# Designing a nanobody against a Clostridium BMC domain-containing protein

Target: MNKSIGIIETLGYTAALIAADMMLKMAYVDIVKIETIGSGLVSTIIEGDIESVKVALEVGAEAARSSGELIGIHSIAKPLLDLKHEVL

Starting nanobody (both chains numbered sequentially): QVQLQESGGGSVQAGGSLKLSCAASGRTSSIDSMGWFRQAPGQDREFVATIWWDGSAYYADSVKGRFTISRDNAKNTGYLQMNSLKPEDTAVYYCAAMVIDWDDDITLTYYWGQGTQVTVSS

Computed backbone of the complex, before any changes:
Amino acid sequence: MNKSIGIIETLGYTAALIAADMMLKMAYVDIVKIETIGSGLVSTIIEGDIESVKVALEVGAEAARSSGELIGIHSIAKPLLDLKHEVL
Amino acid sequence: QVQLQESGGGSVQAGGSLKLSCAASGRTSSIDSMGWFRQAPGQDREFVATIWWDGSAYYADSVKGRFTISRDNAKNTGYLQMNSLKPEDTAVYYCAAMVIDWDDDITLTYYWGQGTQVTVSS
Repeated sequence: MNKSIGIIETLGYTAALIAADMMLKMAYVDIVKIETIGSGLVSTIIEGDIESVKVALEVGAEAARSSGELIGIHSIAKPLLDLKHEVL
Repeated sequence: QVQLQESGGGSVQAGGSLKLSCAASGRTSSIDSMGWFRQAPGQDREFVATIWWDGSAYYADSVKGRFTISRDNAKNTGYLQMNSLKPEDTAVYYCAAMVIDWDDDITLTYYWGQGTQVTVSS
């Protein structure tokens, strides 16, 4: 895993698409996947350097909140993935 | 596989409080986020709150200020403190756990509990 990961979760696919569009326009990130999980939940996974991921998640969350329901955002830096396993 | 068991549901009058618990067990010892969803009769399941392993929490607007989510990572247990309950909070509350698999492809897997009934009388 060479890049940091961002996750944005929404209620509804439309909010996810609007968030994804804004994130691609405003930050240097790639969309890894947009996946409907069930019960209206849609998870959008992005990747990029940690600074770009954080910027993307901020603008994506604002877009999703304006157009639908935002459930939450979270970012995971590449080095922190290894530290999470050490805590276990 | 992760198994989730909710507890703490019941009946209360409007203005009352309840605390839900969600105990996780199974082969995974690491849960990236835990959350609560609810479903009232004739409605779709709706998001209530989620909390990540680092303590970051998010709430639906309808419960902000009244509900508090927390987790004990050592016990793999999540909690939902529900205060100032209203009749519209009546629902079956489901615990959810999400695990991220970092192998070849990034995969999010959600596990769901069986649900616990919360009933708030006016």

Nothing was measured in a laboratory: every structure and outcome below is a computed prediction.

## 1. T107H

The T107H variant was predicted to bind more strongly than the starting design and became the incumbent. In CDR3, threonine had only grazed target K33, whereas the larger histidine also brushed target E35 and I45. The pose shifted: binder I106 settled against target I45 and binder L108 against target E9 and I37, while binder W102 left target I5. The benefit may have come from this repacking more than from histidine's own light contacts.

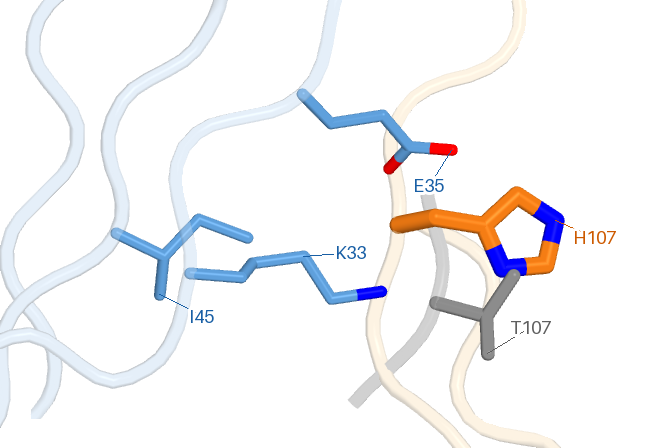
T107H beside target K33, E35 and I45, with the old side chain gray, the new one orange and target residues blue. Throughout, dashed lines are the polar contacts of just the one model drawn; some don't hold up in repeat predictions, and the text doesn't count them.

## 2. Y110R

The Y110R variant was predicted to bind less avidly than the incumbent. This CDR3 tyrosine had hydrogen-bonded to target E9 and rested against I37 and L41. Arginine formed a salt bridge with E9 and kept I37, but lost L41, and the pose moved. The charge pair apparently did not repay the cost of placing a charged group in partly hydrophobic surroundings.

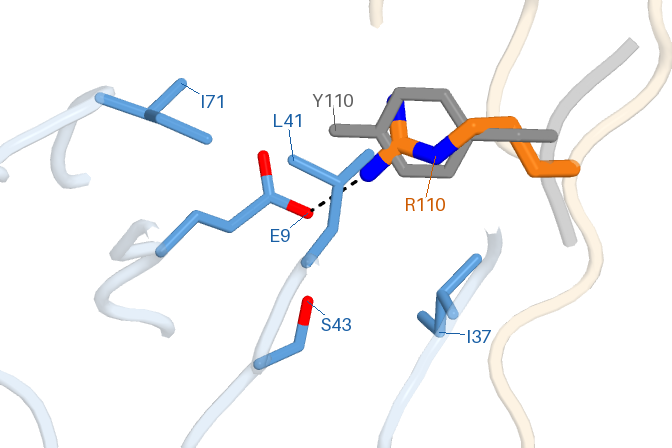
Y110R with target E9, I37, L41, S43 and I71.

## 3. Y58F

After Y58F, the modelled interface was plausibly as stable as before, and the incumbent stayed. The CDR2 tyrosine had lain against target G72 and I73, hydrogen-bonding to the I73 backbone. Phenylalanine gave up that bond and lay against target I71 and G72, suggesting that the hydroxyl was dispensable while the ring remained.

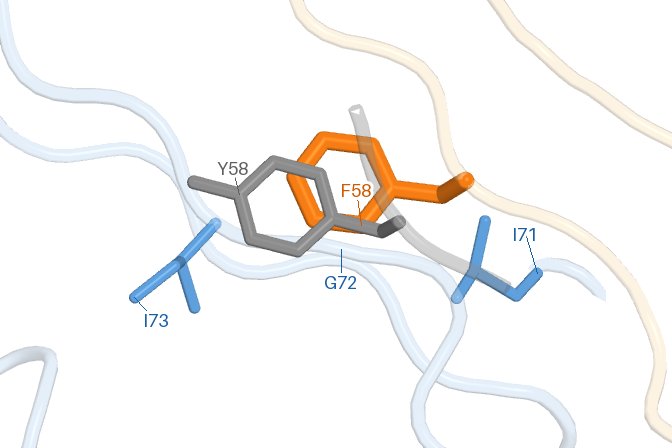
Y58F with target I71, G72 and I73.

## 4. T50A

For binding to the target, T50A was predicted to be detrimental. This CDR2 threonine had made only slight contact with target I71, and the alanine variant could not be placed reliably on the target. So small a contact did not explain the result.

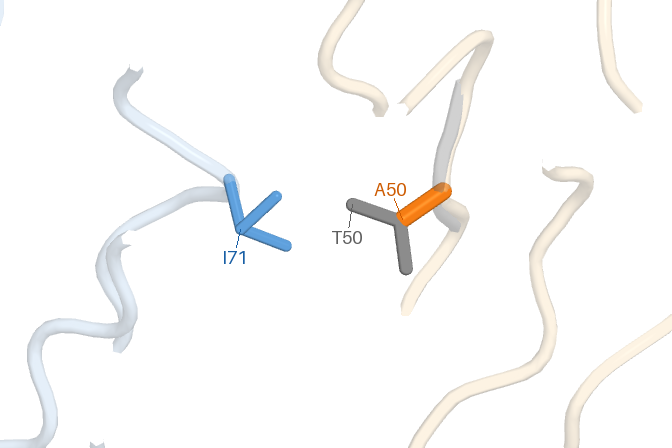
T50A, laid onto the earlier design's pose, near target I71.

## 5. W102Y

The W102Y variant was expected to show binding on par with the incumbent and was not kept. The CDR3 tryptophan had covered target I76, L81, K84 and L88. Tyrosine retained only the helical residues L81 and K84, so a smaller aromatic ring seemed sufficient here.

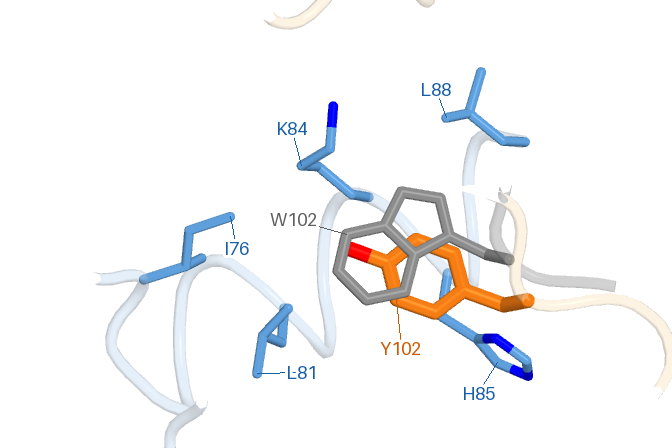
W102Y with target I76, L81, K84, H85 and L88.

## 6. Y58E

Y58E was predicted to bind far less avidly than the incumbent. Tyrosine's packing and backbone hydrogen bond along target G72 and I73 gave way to a complex too uncertain to interpret. A carboxylate is costly to strip of water, which may have made it a poor fit for this uncharged stretch of strand.

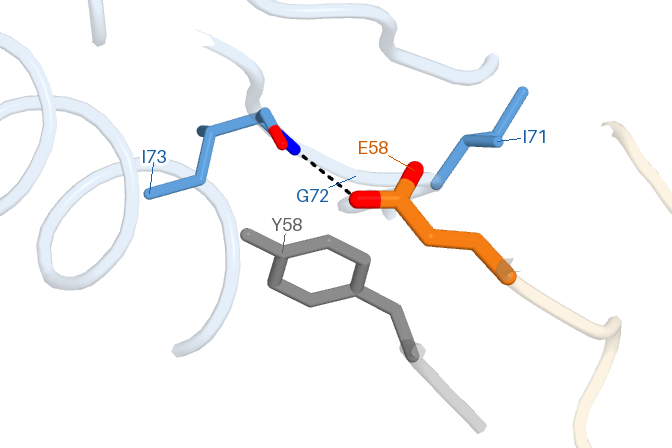
Y58E with target I71, G72 and I73.

## 7. W52Y

The interface after W52Y was computed to be more stable, and this design became the incumbent. The CDR2 tryptophan had leaned on target H74. Tyrosine kept that contact, extended it to G72 and I73, and hydrogen-bonded to target E9. Its hydroxyl plausibly supplied a well-placed partner for the carboxylate.

Other contacts rearranged too. Binder D32 traded a salt bridge with target K84 for a hydrogen bond to H74, and binder S30 reached target L88. Binder L108 exchanged its packing against target E9 and I37 for a backbone hydrogen bond to E35.

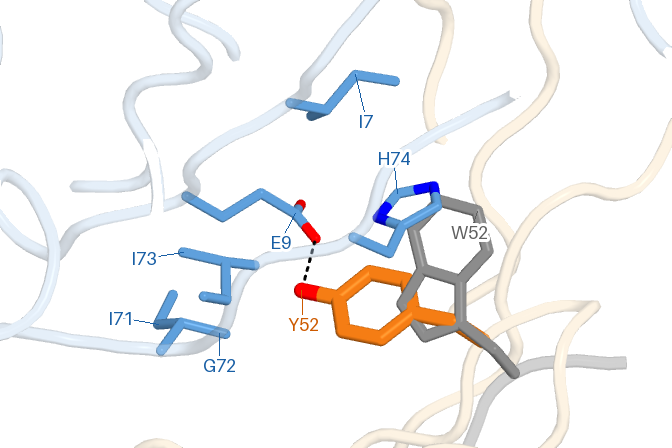
W52Y with target I7, E9, I71, G72, I73 and H74.

## 8. S29T

For target binding, S29T was predicted to be neutral, leaving the incumbent in place. Serine in CDR1 had skimmed target L88, and threonine skimmed K84 and V87 instead. With such peripheral contacts, an extra methyl group evidently mattered little.

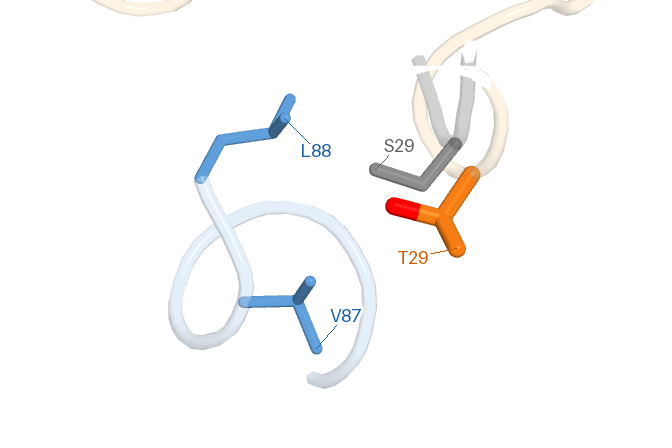
S29T with target V87 and L88.

## 9. Y110D

The Y110D variant was expected to show weaker binding than the incumbent. Tyrosine now hydrogen-bonded to target E9 and S43 while contacting I37 and L41, but aspartate merely grazed target I37 and G38. Besides losing those bonds, it put negative charge in the neighbourhood of E9. Together with Y110R, this suggested that neither charge suited the position.

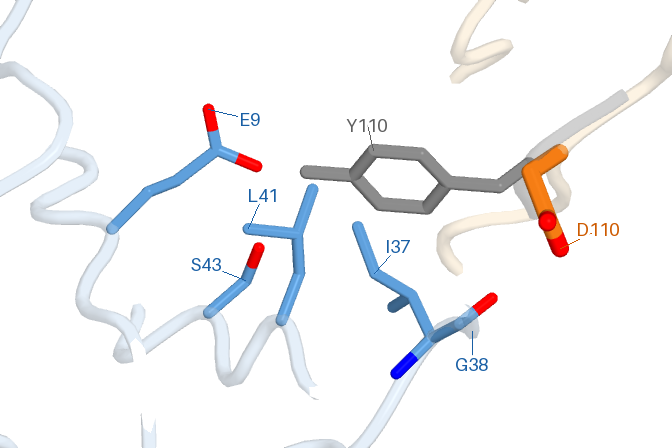
Y110D with target E9, I37, G38, L41 and S43.

## 10. Y58A

The Y58A variant was predicted to bind less avidly than the incumbent. Tyrosine had spanned target I71, G72 and I73 and bonded to the I73 backbone, whereas alanine reached only I71. Binder I106 also lost its backbone hydrogen bond to target K33, and binder L108 left target I7. Removing the ring probably cost useful packing in this setting.

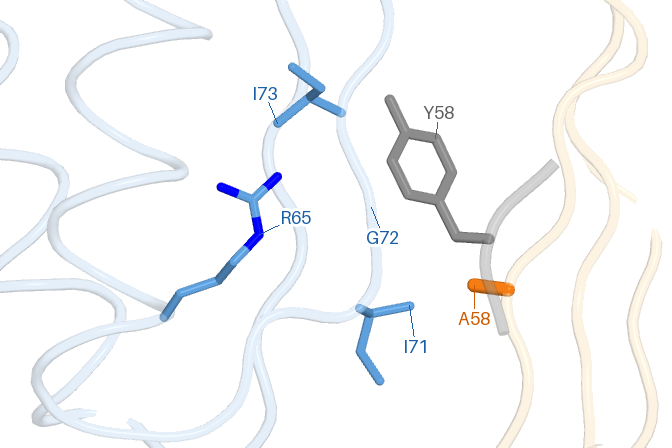
Y58A with target R65, I71, G72 and I73.

## 11. Y52F

After Y52F, the modelled interface was much less stable. Phenylalanine remained against target H74 but lost tyrosine's hydrogen bond to E9 and its contacts with G72 and I73. Because the two residues differ only by a hydroxyl, this design isolated that group's contribution. It probably both bonded to E9 and held the ring against the strand.

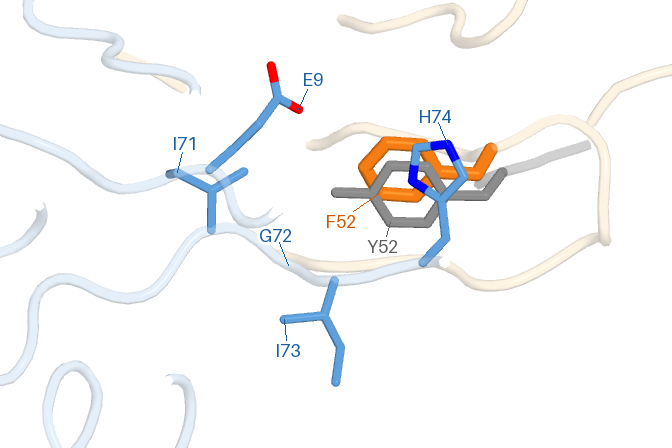
Y52F with target E9, I71, G72, I73 and H74.

## 12. Y58T

For binding, Y58T was predicted to be strongly detrimental. Threonine hydrogen-bonded to the backbone of target I71 in place of I73, but lost tyrosine's packing along the strand. A replacement hydrogen bond apparently could not stand in for the ring.

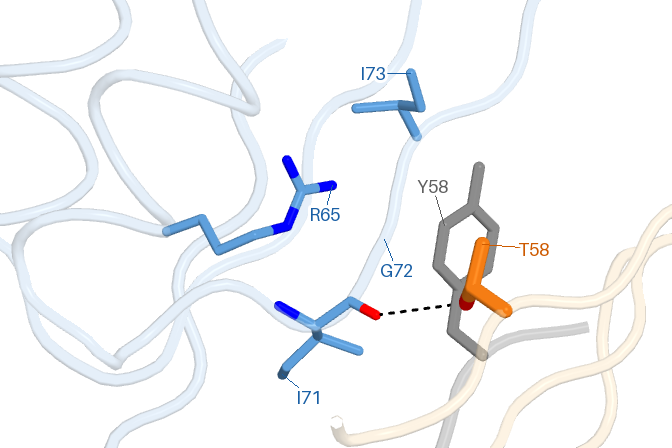
Y58T with target R65, I71, G72 and I73.

## 13. Y58R

The Y58R variant was expected to show much weaker binding than the incumbent. Where tyrosine had covered target I71 to I73, arginine lay along L70 to G72 and bonded to the I71 backbone. Its positive charge also came close to target R65, and repulsion may have outweighed the packing.

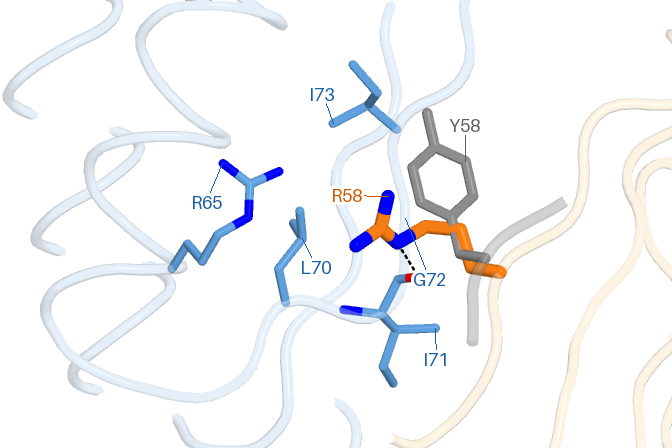
Y58R with target R65, L70, I71, G72 and I73.

## 14. D32I and D54N

The design combining D32I and D54N was predicted to bind far less avidly than the incumbent. In CDR1, D32 had packed against and hydrogen-bonded to target H74, whereas isoleucine only brushed target I7 and I76. In CDR2, N54 sat more closely against target H74 than aspartate had. The pose shifted, and binder L108 lost its backbone bond to target E35. Losing the D32 hydrogen bond was a plausible cause, but neither mutation was tried alone.

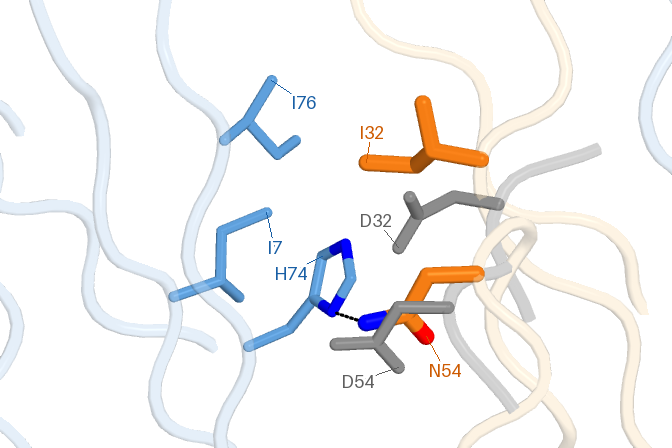
D32I and D54N with target I7, H74 and I76.

## 15. I106S

The computed interface after I106S was much less stable. This CDR3 isoleucine had nestled against target I5 and I45, its backbone bonding to K33. Serine made only faint contact with target I5, I45 and E47. The pose moved, and although binder I100 reached target I5 and I76, binder W102 lost target L81. A small polar side chain seemed unable to anchor the loop on this hydrophobic patch.

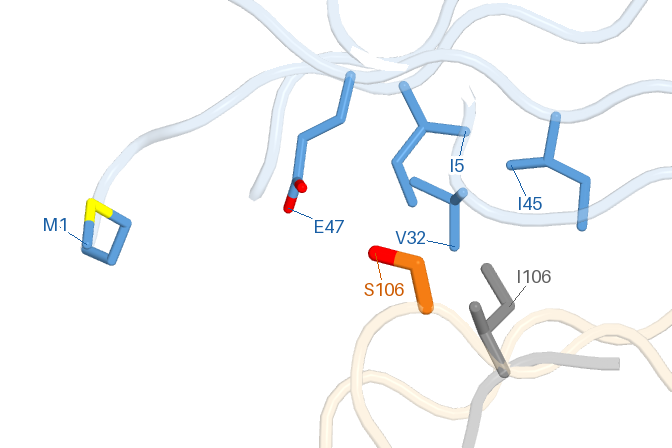
I106S with target M1, I5, V32, I45 and E47.

## 16. Y58G and Y110A

For binding, Y58G and Y110A together were predicted to be beneficial, and this design became the incumbent. Both tyrosines' hydrogen bonds and most of their packing disappeared: G58 only grazed target I71, and A110 target I37. Meanwhile, framework residue F47 of the binder gained target L11 and L41. Binder S29 formed a backbone hydrogen bond to target K84, while binder I106 lost its own to K33.

Removing both rings may have let the framework settle closer to the target. Neither mutation was tested alone, so neither could take the credit. Earlier substitutions that removed either ring had fared worse, a reminder that single mutations need not foretell a combination.

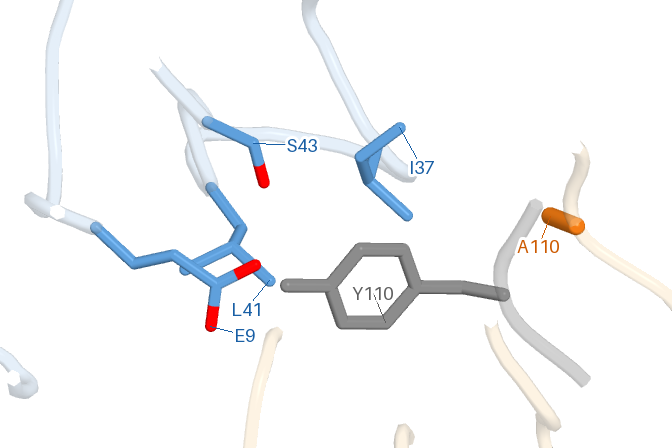
Y110A with target E9, I37, L41 and S43.

## The resulting nanobody

The best design carried W52Y, Y58G, T107H and Y110A. It was predicted to bind far better than the starting nanobody, with a confidently modelled interface.

Sequence: QVQLQESGGGSVQAGGSLKLSCAASGRTSSIDSMGWFRQAPGQDREFVATIYWDGSAGYADSVKGRFTISRDNAKNTGYLQMNSLKPEDTAVYYCAAMVIDWDDDIHLTAYWGQGTQVTVSS

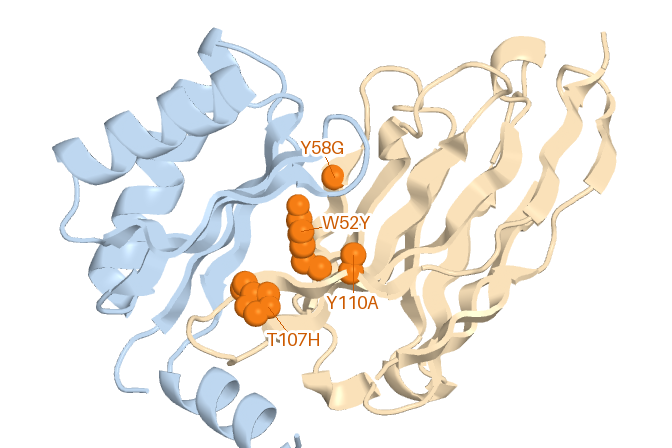
The whole complex, with the target pale blue, the binder pale orange and side chains that differ from the start as orange spheres.

## What this target wants from a binder

The predictions favored tyrosine at binder position 52, with its ring against target H74 and its hydroxyl bonded to E9. They also favored a hydrophobic side chain at 106 for the patch around target I5, histidine over threonine at 107, and retaining T50. Either tryptophan or tyrosine served at 102, against target L81 and K84. Binder D32 appeared worth keeping as a partner for target H74, although it was changed only alongside D54. Binder F47 and W53 added aromatic packing but were never varied.

At binder positions 58 and 110, the predictions supported either keeping both rings or shrinking both together, with the glycine and alanine pair faring best. They disfavored charge at either position, alanine or threonine alone at 58, phenylalanine at 52 and serine at 106.